# A minibinder against Mediator subunit 22 of Angiostrongylus costaricensis

Target, Mediator of RNA polymerase II transcription subunit 22: MSNLSLASHKRILTRYTNQLQKVLTRFKDAQLEEISVQNLQDEITPTVIQTSLQQLEEAVAALENMTTKIQHALDELATMFEKSHPTSPNIEEEFAQYSTTAEEAIGNTFEYLVLLHARIHGFKAHAELLNTSHKHSTTNSSKDESTVTATRS

Starting binder, 88 residues: LLRRRRPRVNLSPLRRALFRRLLLKMLRALKKSAALVGYEEFASKTDEELERMAEELVTEVGSRDHIMEDYHEIYRAIGERAEAERRA

Structure prediction before any mutation:
Amino acid sequence: MSNLSLASHKRILTRYTNQLQKVLTRFKDAQLEEISVQNLQDEITPTVIQTSLQQLEEAVAALENMTTKIQHALDELATMFEKSHPTSPNIEEEFAQYSTTAEEAIGNTFEYLVLLHARIHGFKAHAELLNTSHKHSTTNSSKDESTVTATRS
Amino acid sequence: LLRRRRPRVNLSPLRRALFRRLLLKMLRALKKSAALVGYEEFASKTDEELERMAEELVTEVGSRDHIMEDYHEIYRAIGERAEAERRA
């Protein structure tokens, strides 16, 4: 890994970026962002909630893992660029030729992830309202989670 | 917002700029989502405020895997707050 050529790092980045774009397109074509409590037509049962959460959470995990791999590849490529072009006046522009597509793919994925997380949150909140018998002691009344003290840092 | 990760090694200029851009993209996406759900505190942040937040995050968060974990915690926290304030 660390002794890979600059060209190899570029190919790895391109491969990961293409994979992310394909997966993101597949999830959008499947309209995963429309899987929401508000959009379900029929009865919302514990089984439907569970199936929906599983599908959404698997998609989130896949997208998050892929963006992490791409970010790591971008970081490695940037390191290689600085070693190969330590005084280049155009290093940012040269790096951008390889990084811009990946950065945009990550950005588009961030936007989609926010939607998926909102959908997941909606299902989890609805599950608490259903108050299924398996949740006897309604764990700590969700009302109390630390709304306060949102301390910035 | 996130608890810390000790600053690790210094980031080179190119890497620092890269991570700032990625964090800024994430913050802009969160701002759009906040606007959609009526979380006005975050939705009203200016570009300058988002850039300052990204710079603070780059300074505090190391590179590598921890940056992506911090992104996840950030947008999860903001989404939860926006949902709670919507009082739906």

The site is a helical surface of the target where hydrophobic side chains, including L74, I91, F95, I106, F110 and V114, lie among acidic ones, including E64, D75, E82, E92, E103 and E111. In the starting design, binder helix 1 runs from the neighborhood of target E82 to target V114. Binder helix 4 meets the target around E64 to Q71 and F110 to H121.

All structures and changes in binding described here are predictions of a computational model, not experimental observations. Each design makes one substitution in the parent, meaning the best design so far, and is compared with it.

## Helix 1 and the N-terminal loop

With L18->K, computed binding goes down. The parent's leucine, on helix 1, rests against target L74 and E103. Lysine keeps L74, reaches target F95 and forms a salt bridge with target D75, while binder R15 gains a hydrogen bond to target T79. However, R15 stops packing against D75, binder L14 loses its backbone hydrogen bond to target E82, and binder K25 leaves target G107. The new charge pair probably does not repay the cost of putting a charge in a partly hydrophobic spot.

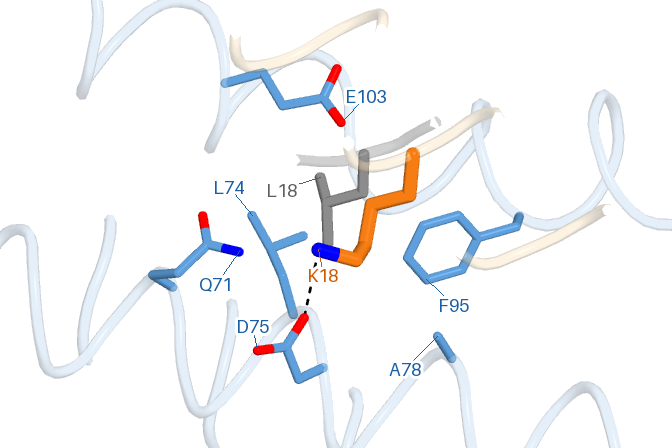
L18->K, with the old side chain in gray, the new one in orange, and target Q71, L74, D75, A78, F95 and E103 in blue. Here and below, any dashes link polar atoms that lie close in one sampled model; the text follows the consensus of the predictions, so the two can differ.

L2->R leaves computed binding about the same. This position lies in the binder's N-terminal loop, and neither leucine nor arginine makes a lasting contact with the target, which may be why so large a change in chemistry matters so little. The parent keeps L2.

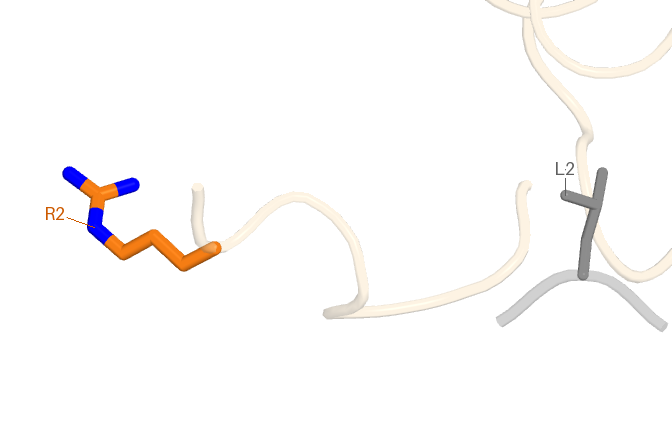
L2->R, with the old binder laid onto the new pose and no target residue near enough to draw.

The L14->Y design is expected to be a weaker binder. Near the start of helix 1, leucine nestles among target A78, E82, I91, E92 and F95, with its backbone hydrogen-bonded to E82. Tyrosine touches only target F81 and E92. The binder shifts, and packing is lost between its R15 and target D75 and between its A29 and target F110. The long, flat ring appears to fit poorly in a hollow that accommodates leucine, and L14 stays.

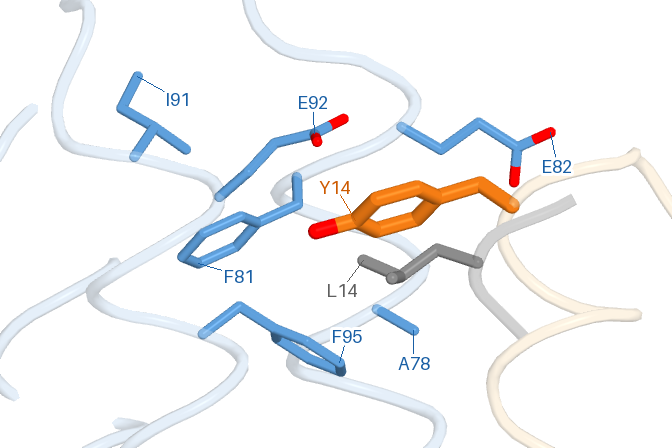
L14->Y among target A78, F81, E82, I91, E92 and F95.

With K32->I, computed binding goes up sharply. Lysine, toward the far end of helix 1, forms a salt bridge with target E111, whereas isoleucine only grazes target V114. The binder also settles into a different pose, in which its I67, M68 and Y71 gain contact with target F110, E64 and H117, respectively. Binder L30 parts from V114, and binder Y75 from target L113 and V114.

An exposed salt bridge is often worth little, because both charges are already well solvated by water. Since the isoleucine's own contact is light, the gain may come mostly from the reseating of helix 4. This design becomes the parent.

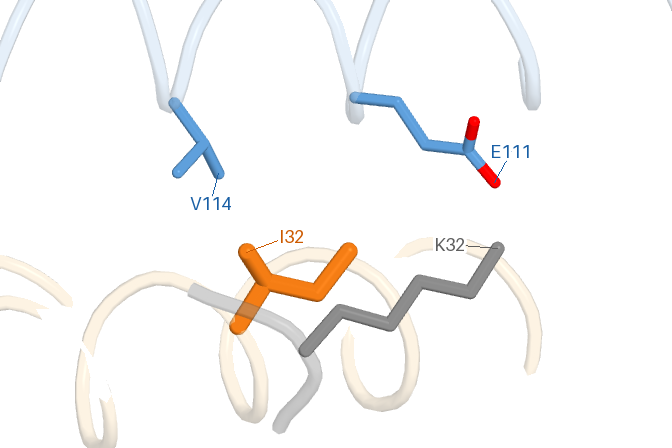
K32->I beside target E111 and V114.

## Helices 2 and 4

E40->D is expected to hurt binding badly. Neither acid, on binder helix 2, holds a steady contact with the target, so the contacts do not explain the result. Aspartate is a poorer helix former than glutamate and might unsettle the binder's fold, but that is conjecture. The parent retains E40.

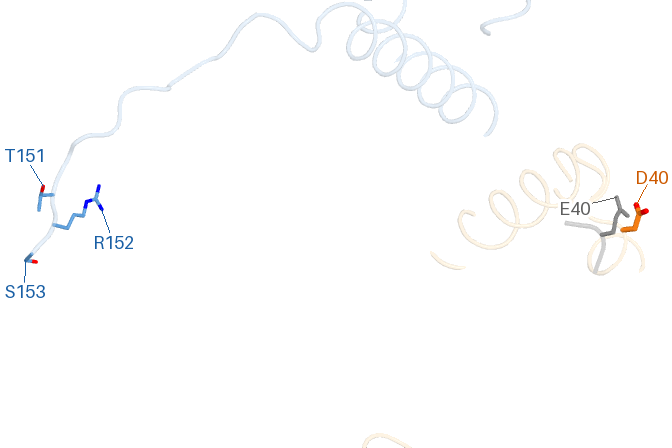
E40->D with target T151, R152 and S153.

Y71->W makes little difference to computed binding. The parent's tyrosine, on helix 4, lies against target F110 and H117 and hydrogen-bonds to the backbone of target V114. Tryptophan gives up that bond but spreads across target F110, L113, V114 and H117. Broader packing plausibly offsets the lost polar contact. With no clear gain, the substitution is not carried forward.

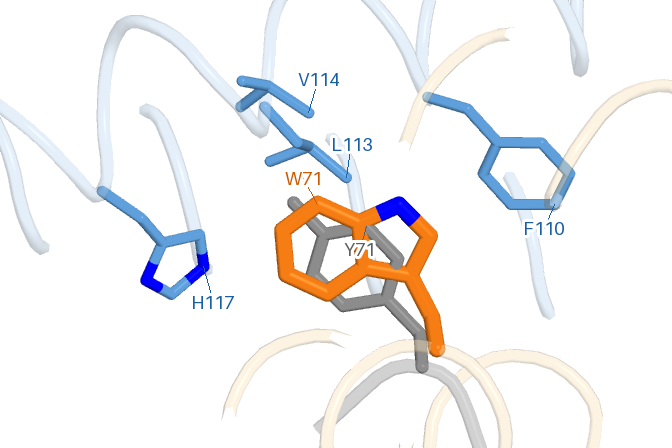
Y71->W against target F110, L113, V114 and H117.

I67->N is expected to give a much weaker binder. Isoleucine on helix 4 contacts target Q71 and F110, while asparagine has no stable partner on the target. In the shifted pose, binder M68 trades target E64 and T67 for Q71, and binder L18 loses target F95. New contacts from binder F19 to target Q71 and from binder L30 to target V114 do not compensate. A small polar amide is likely a poor cover for the F110 ring, and I67 stays.

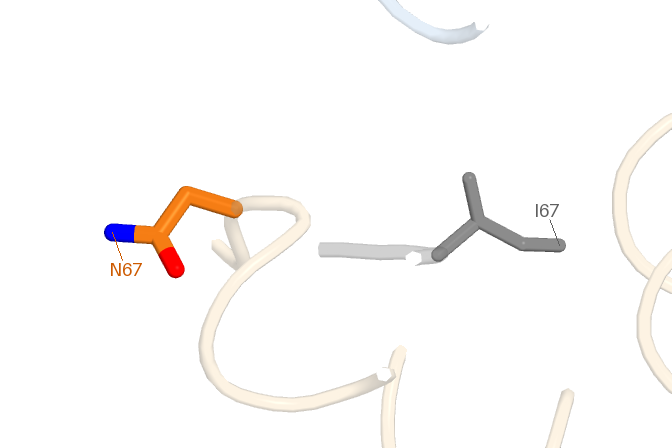
I67->N, with the old binder superimposed on the new pose and no target residue within drawing distance.

## The middle of helix 1

Computed binding falls steeply with L22->I. Leucine sits against target E103 and I106, and isoleucine meets target Q71 and F110 instead. The effects extend to helix 4, where binder I67 and Y71 both lose F110 and binder M68 loses target T67, although binder Y75 gains packing and a hydrogen bond at target V114. The two side chains are the same size, so shape is the likely cause: isoleucine branches closer to the backbone and may disturb the arrangement around F110. The parent is unchanged.

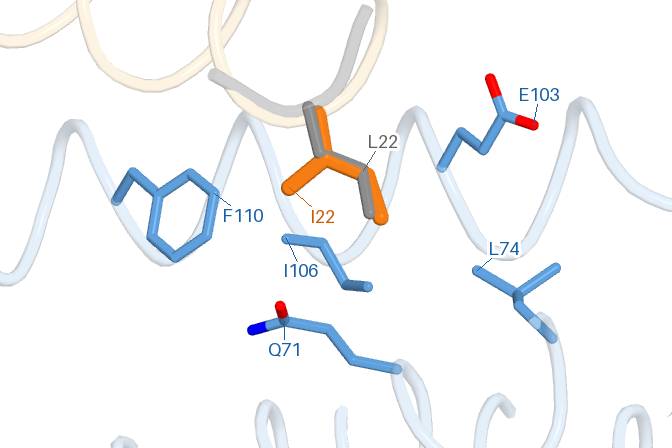
L22->I with target Q71, L74, E103, I106 and F110.

R21->K sends computed binding far down. Arginine forms a salt bridge with target E103, and lysine keeps that bridge while also leaning against the same residue. Yet the binder moves: its A17 picks up target E92, but its I67 loses target F110 and its M68 loses target E64 and T67. Positive charge alone is evidently not enough here. The shorter lysine may satisfy E103 only in a pose that suits helix 4 less well, and R21 is retained.

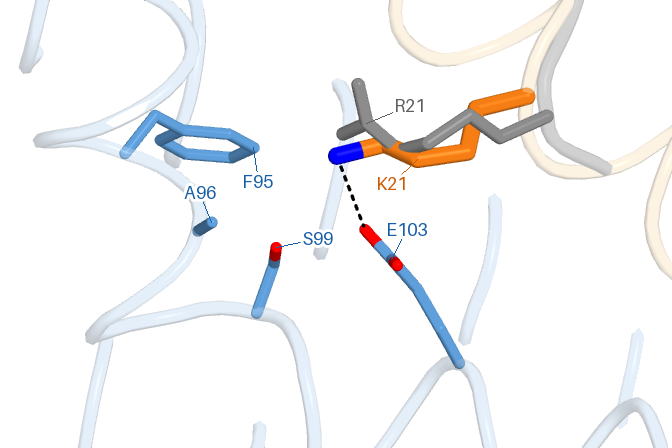
R21->K near target F95, A96, S99 and E103.

The K25->Q design is expected to bind much more weakly. Lysine lies along target E103 and G107. Glutamine leaves E103, touches G107 and target F110, and hydrogen-bonds to the G107 backbone, while binder R15 loses its packing against target D75. Although the lysine makes no salt bridge, its long chain and positive charge probably suit this acidic stretch better than a neutral amide does. K25 stays.

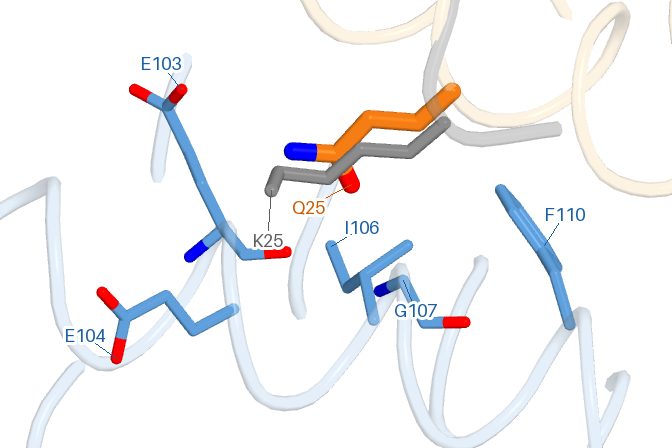
K25->Q alongside target E103, E104, I106, G107 and F110.

## Helix 4 and the surface around target F110 and V114

E85->M is expected to hurt considerably. The position is near the C-terminal end of helix 4, and neither side chain engages the target steadily. Even so, contacts disappear earlier in that helix, where binder I67, M68 and Y71 lose target F110, T67 and H117, respectively. The effect seems indirect, and the contacts do not show how it travels there. The parent keeps E85.

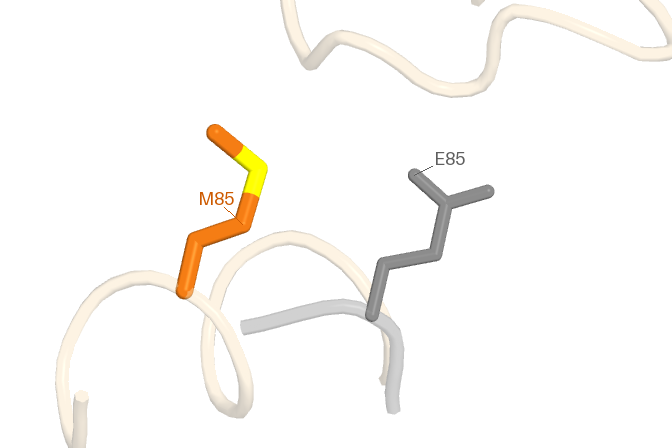
E85->M, with the old binder overlaid on the new pose and no target residue close enough to show.

With L30->I, computed binding drops a long way. Both side chains, on helix 1, merely brush target V114, so the direct contact hardly changes. The pose does change, pulling binder I67 off target Q71 and F110 and binder M68 off target E64. One possibility is that leucine helps set the spacing of the binder's own helices, which a side chain branched nearer the backbone alters. The substitution is dropped.

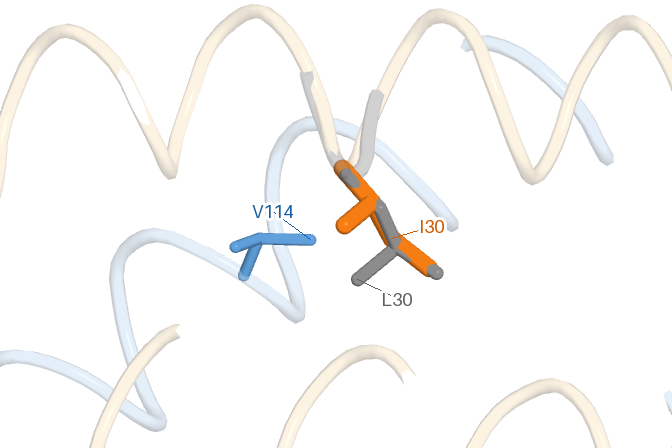
L30->I next to target V114.

Y71->I is expected to make a far weaker binder. Tyrosine's contacts with target F110 and H117 vanish, along with its hydrogen bond to the backbone of target V114, and isoleucine makes no lasting replacement. As the binder shifts, its I67 leaves target Q71 and F110 and its M68 leaves target E64, while its L22 and R86 pick up target Q71 and Q38, respectively. Since tryptophan is tolerated without the hydrogen bond, the missing reach and ring surface are the likelier problem. Y71 stays.

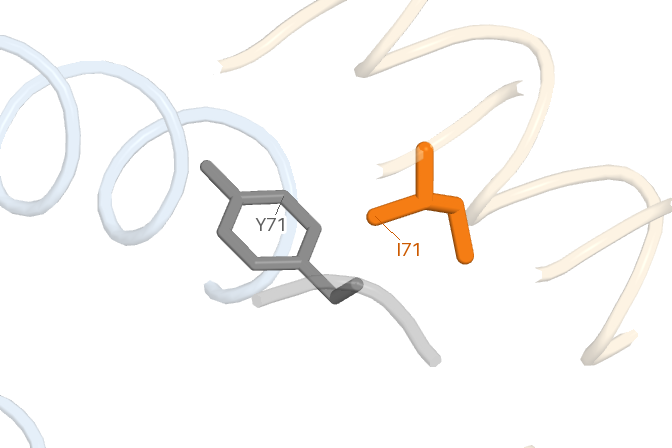
Y71->I, with the old binder placed on the new pose and no target residue in drawing range.

Computed binding goes down heavily with E85->P. Like glutamate, proline has no steady target contact here. Binder L30 gains target V114, but binder I67 loses target Q71 and F110 and binder M68 loses target E64. Proline can disrupt a helix, but methionine, a good helix former, also fares poorly at this position. That points tentatively to a role for the glutamate itself, perhaps within the binder, and it remains in the parent.

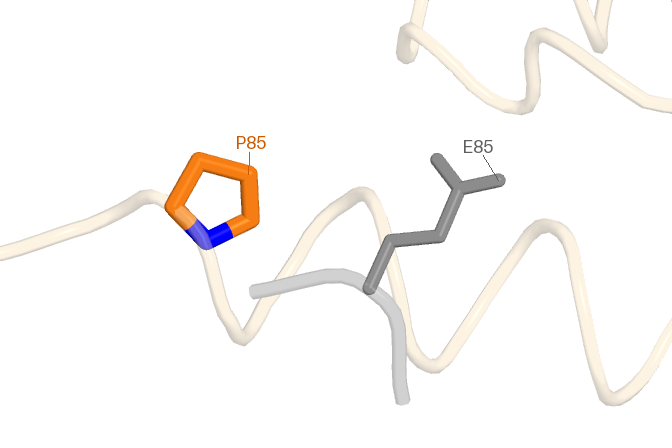
E85->P, with the old binder aligned to the new pose and no target residue near enough to appear.

M68->F leaves computed binding essentially level. Methionine on helix 4 fits against target E64, T67 and F110. Phenylalanine preserves those contacts and extends to target L113. The position seems to accept either a flexible or an aromatic hydrophobic side chain, but the added contact brings no clear benefit, and the parent keeps M68.

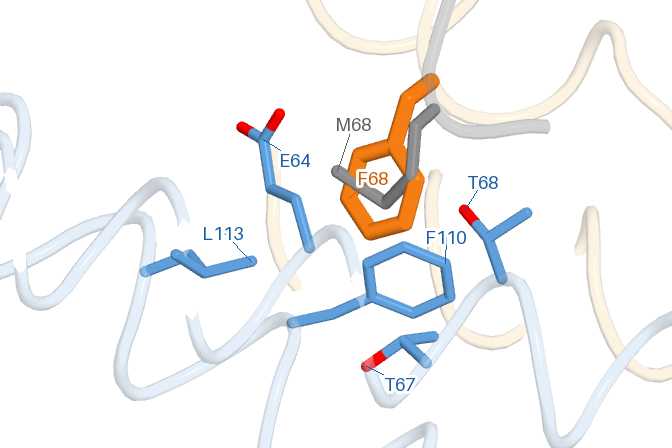
M68->F among target E64, T67, T68, F110 and L113.

## Helix 4 and the loop leading into it

R64->P is expected to help binding. In the loop before helix 4, arginine forms a salt bridge with target D75 and a backbone hydrogen bond with target Q71. Proline loses the bridge, keeps the hydrogen bond and sets its ring against Q71. Further along, binder Y71 leaves target H117, gaining contact with target L113 and a hydrogen bond to the backbone of target F110. Proline restricts backbone motion and may hold the entry to helix 4 in a favorable shape. This design, which also carries I32, becomes the parent.

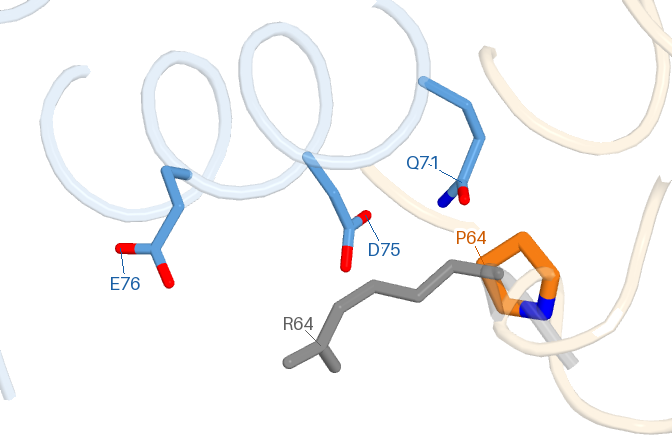
R64->P beside target Q71, D75 and E76.

With Y71->L, computed binding goes down sharply. In this parent, tyrosine lies against target F110 and L113 and hydrogen-bonds to the backbones of target F110 and V114. Leucine holds no steady contact. Binder Y75 gains V114, but binder I32 loses target E111 and V114, and binder L18 loses target F95. As with isoleucine, a shorter aliphatic side chain appears unable to span the gap that tyrosine or tryptophan fills. Y71 is kept.

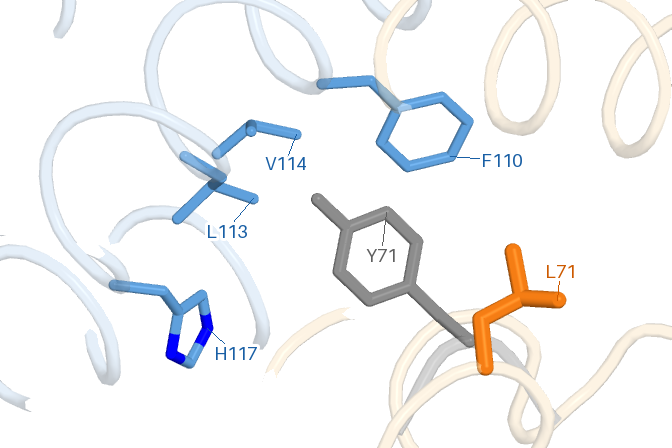
Y71->L with target F110, L113, V114 and H117.

## The whole interface

The best design overall is K32->I + R64->P, which is expected to be a much stronger binder than the starting design. Its interface is predicted with confidence.

Its sequence: LLRRRRPRVNLSPLRRALFRRLLLKMLRALKISAALVGYEEFASKTDEELERMAEELVTEVGSPDHIMEDYHEIYRAIGERAEAERRA

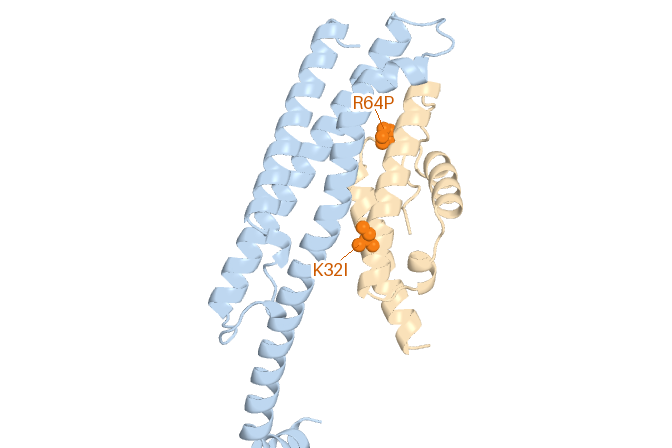
The whole final complex, with the target in pale blue, the binder in pale orange and the side chains that differ from the start as orange spheres.

The predictions favor a binder whose helix 1 offers closely fitted hydrophobic side chains bordered by positive ones. Leucine suits binder position 14, in the hollow near target A78, I91 and F95, and positions 18 and 22, against target L74 and I106. Binder R21 pairs with target E92 and E103, and binder K25 lies beside E103. Binder R15 pairs with target D75, though no substitution tests it. At binder position 32, isoleucine against target E111 and V114 is favored over a salt-bridging lysine.

On helix 4, the predictions favor nonpolar cover for target F110: isoleucine at binder position 67, methionine or phenylalanine at 68, and a large aromatic, tyrosine or tryptophan, at 71. Proline is preferred to arginine at position 64 in the preceding loop.

They disfavor a bulky ring at binder position 14, lysine at 18, polar amides at 25 and 67, and shorter aliphatic side chains at 71. They also argue against assuming that a mild or remote change is safe. R21->K, L22->I, L30->I, E40->D and both replacements of E85 all lower computed binding greatly, and most of them loosen the contacts of helix 4 with the target.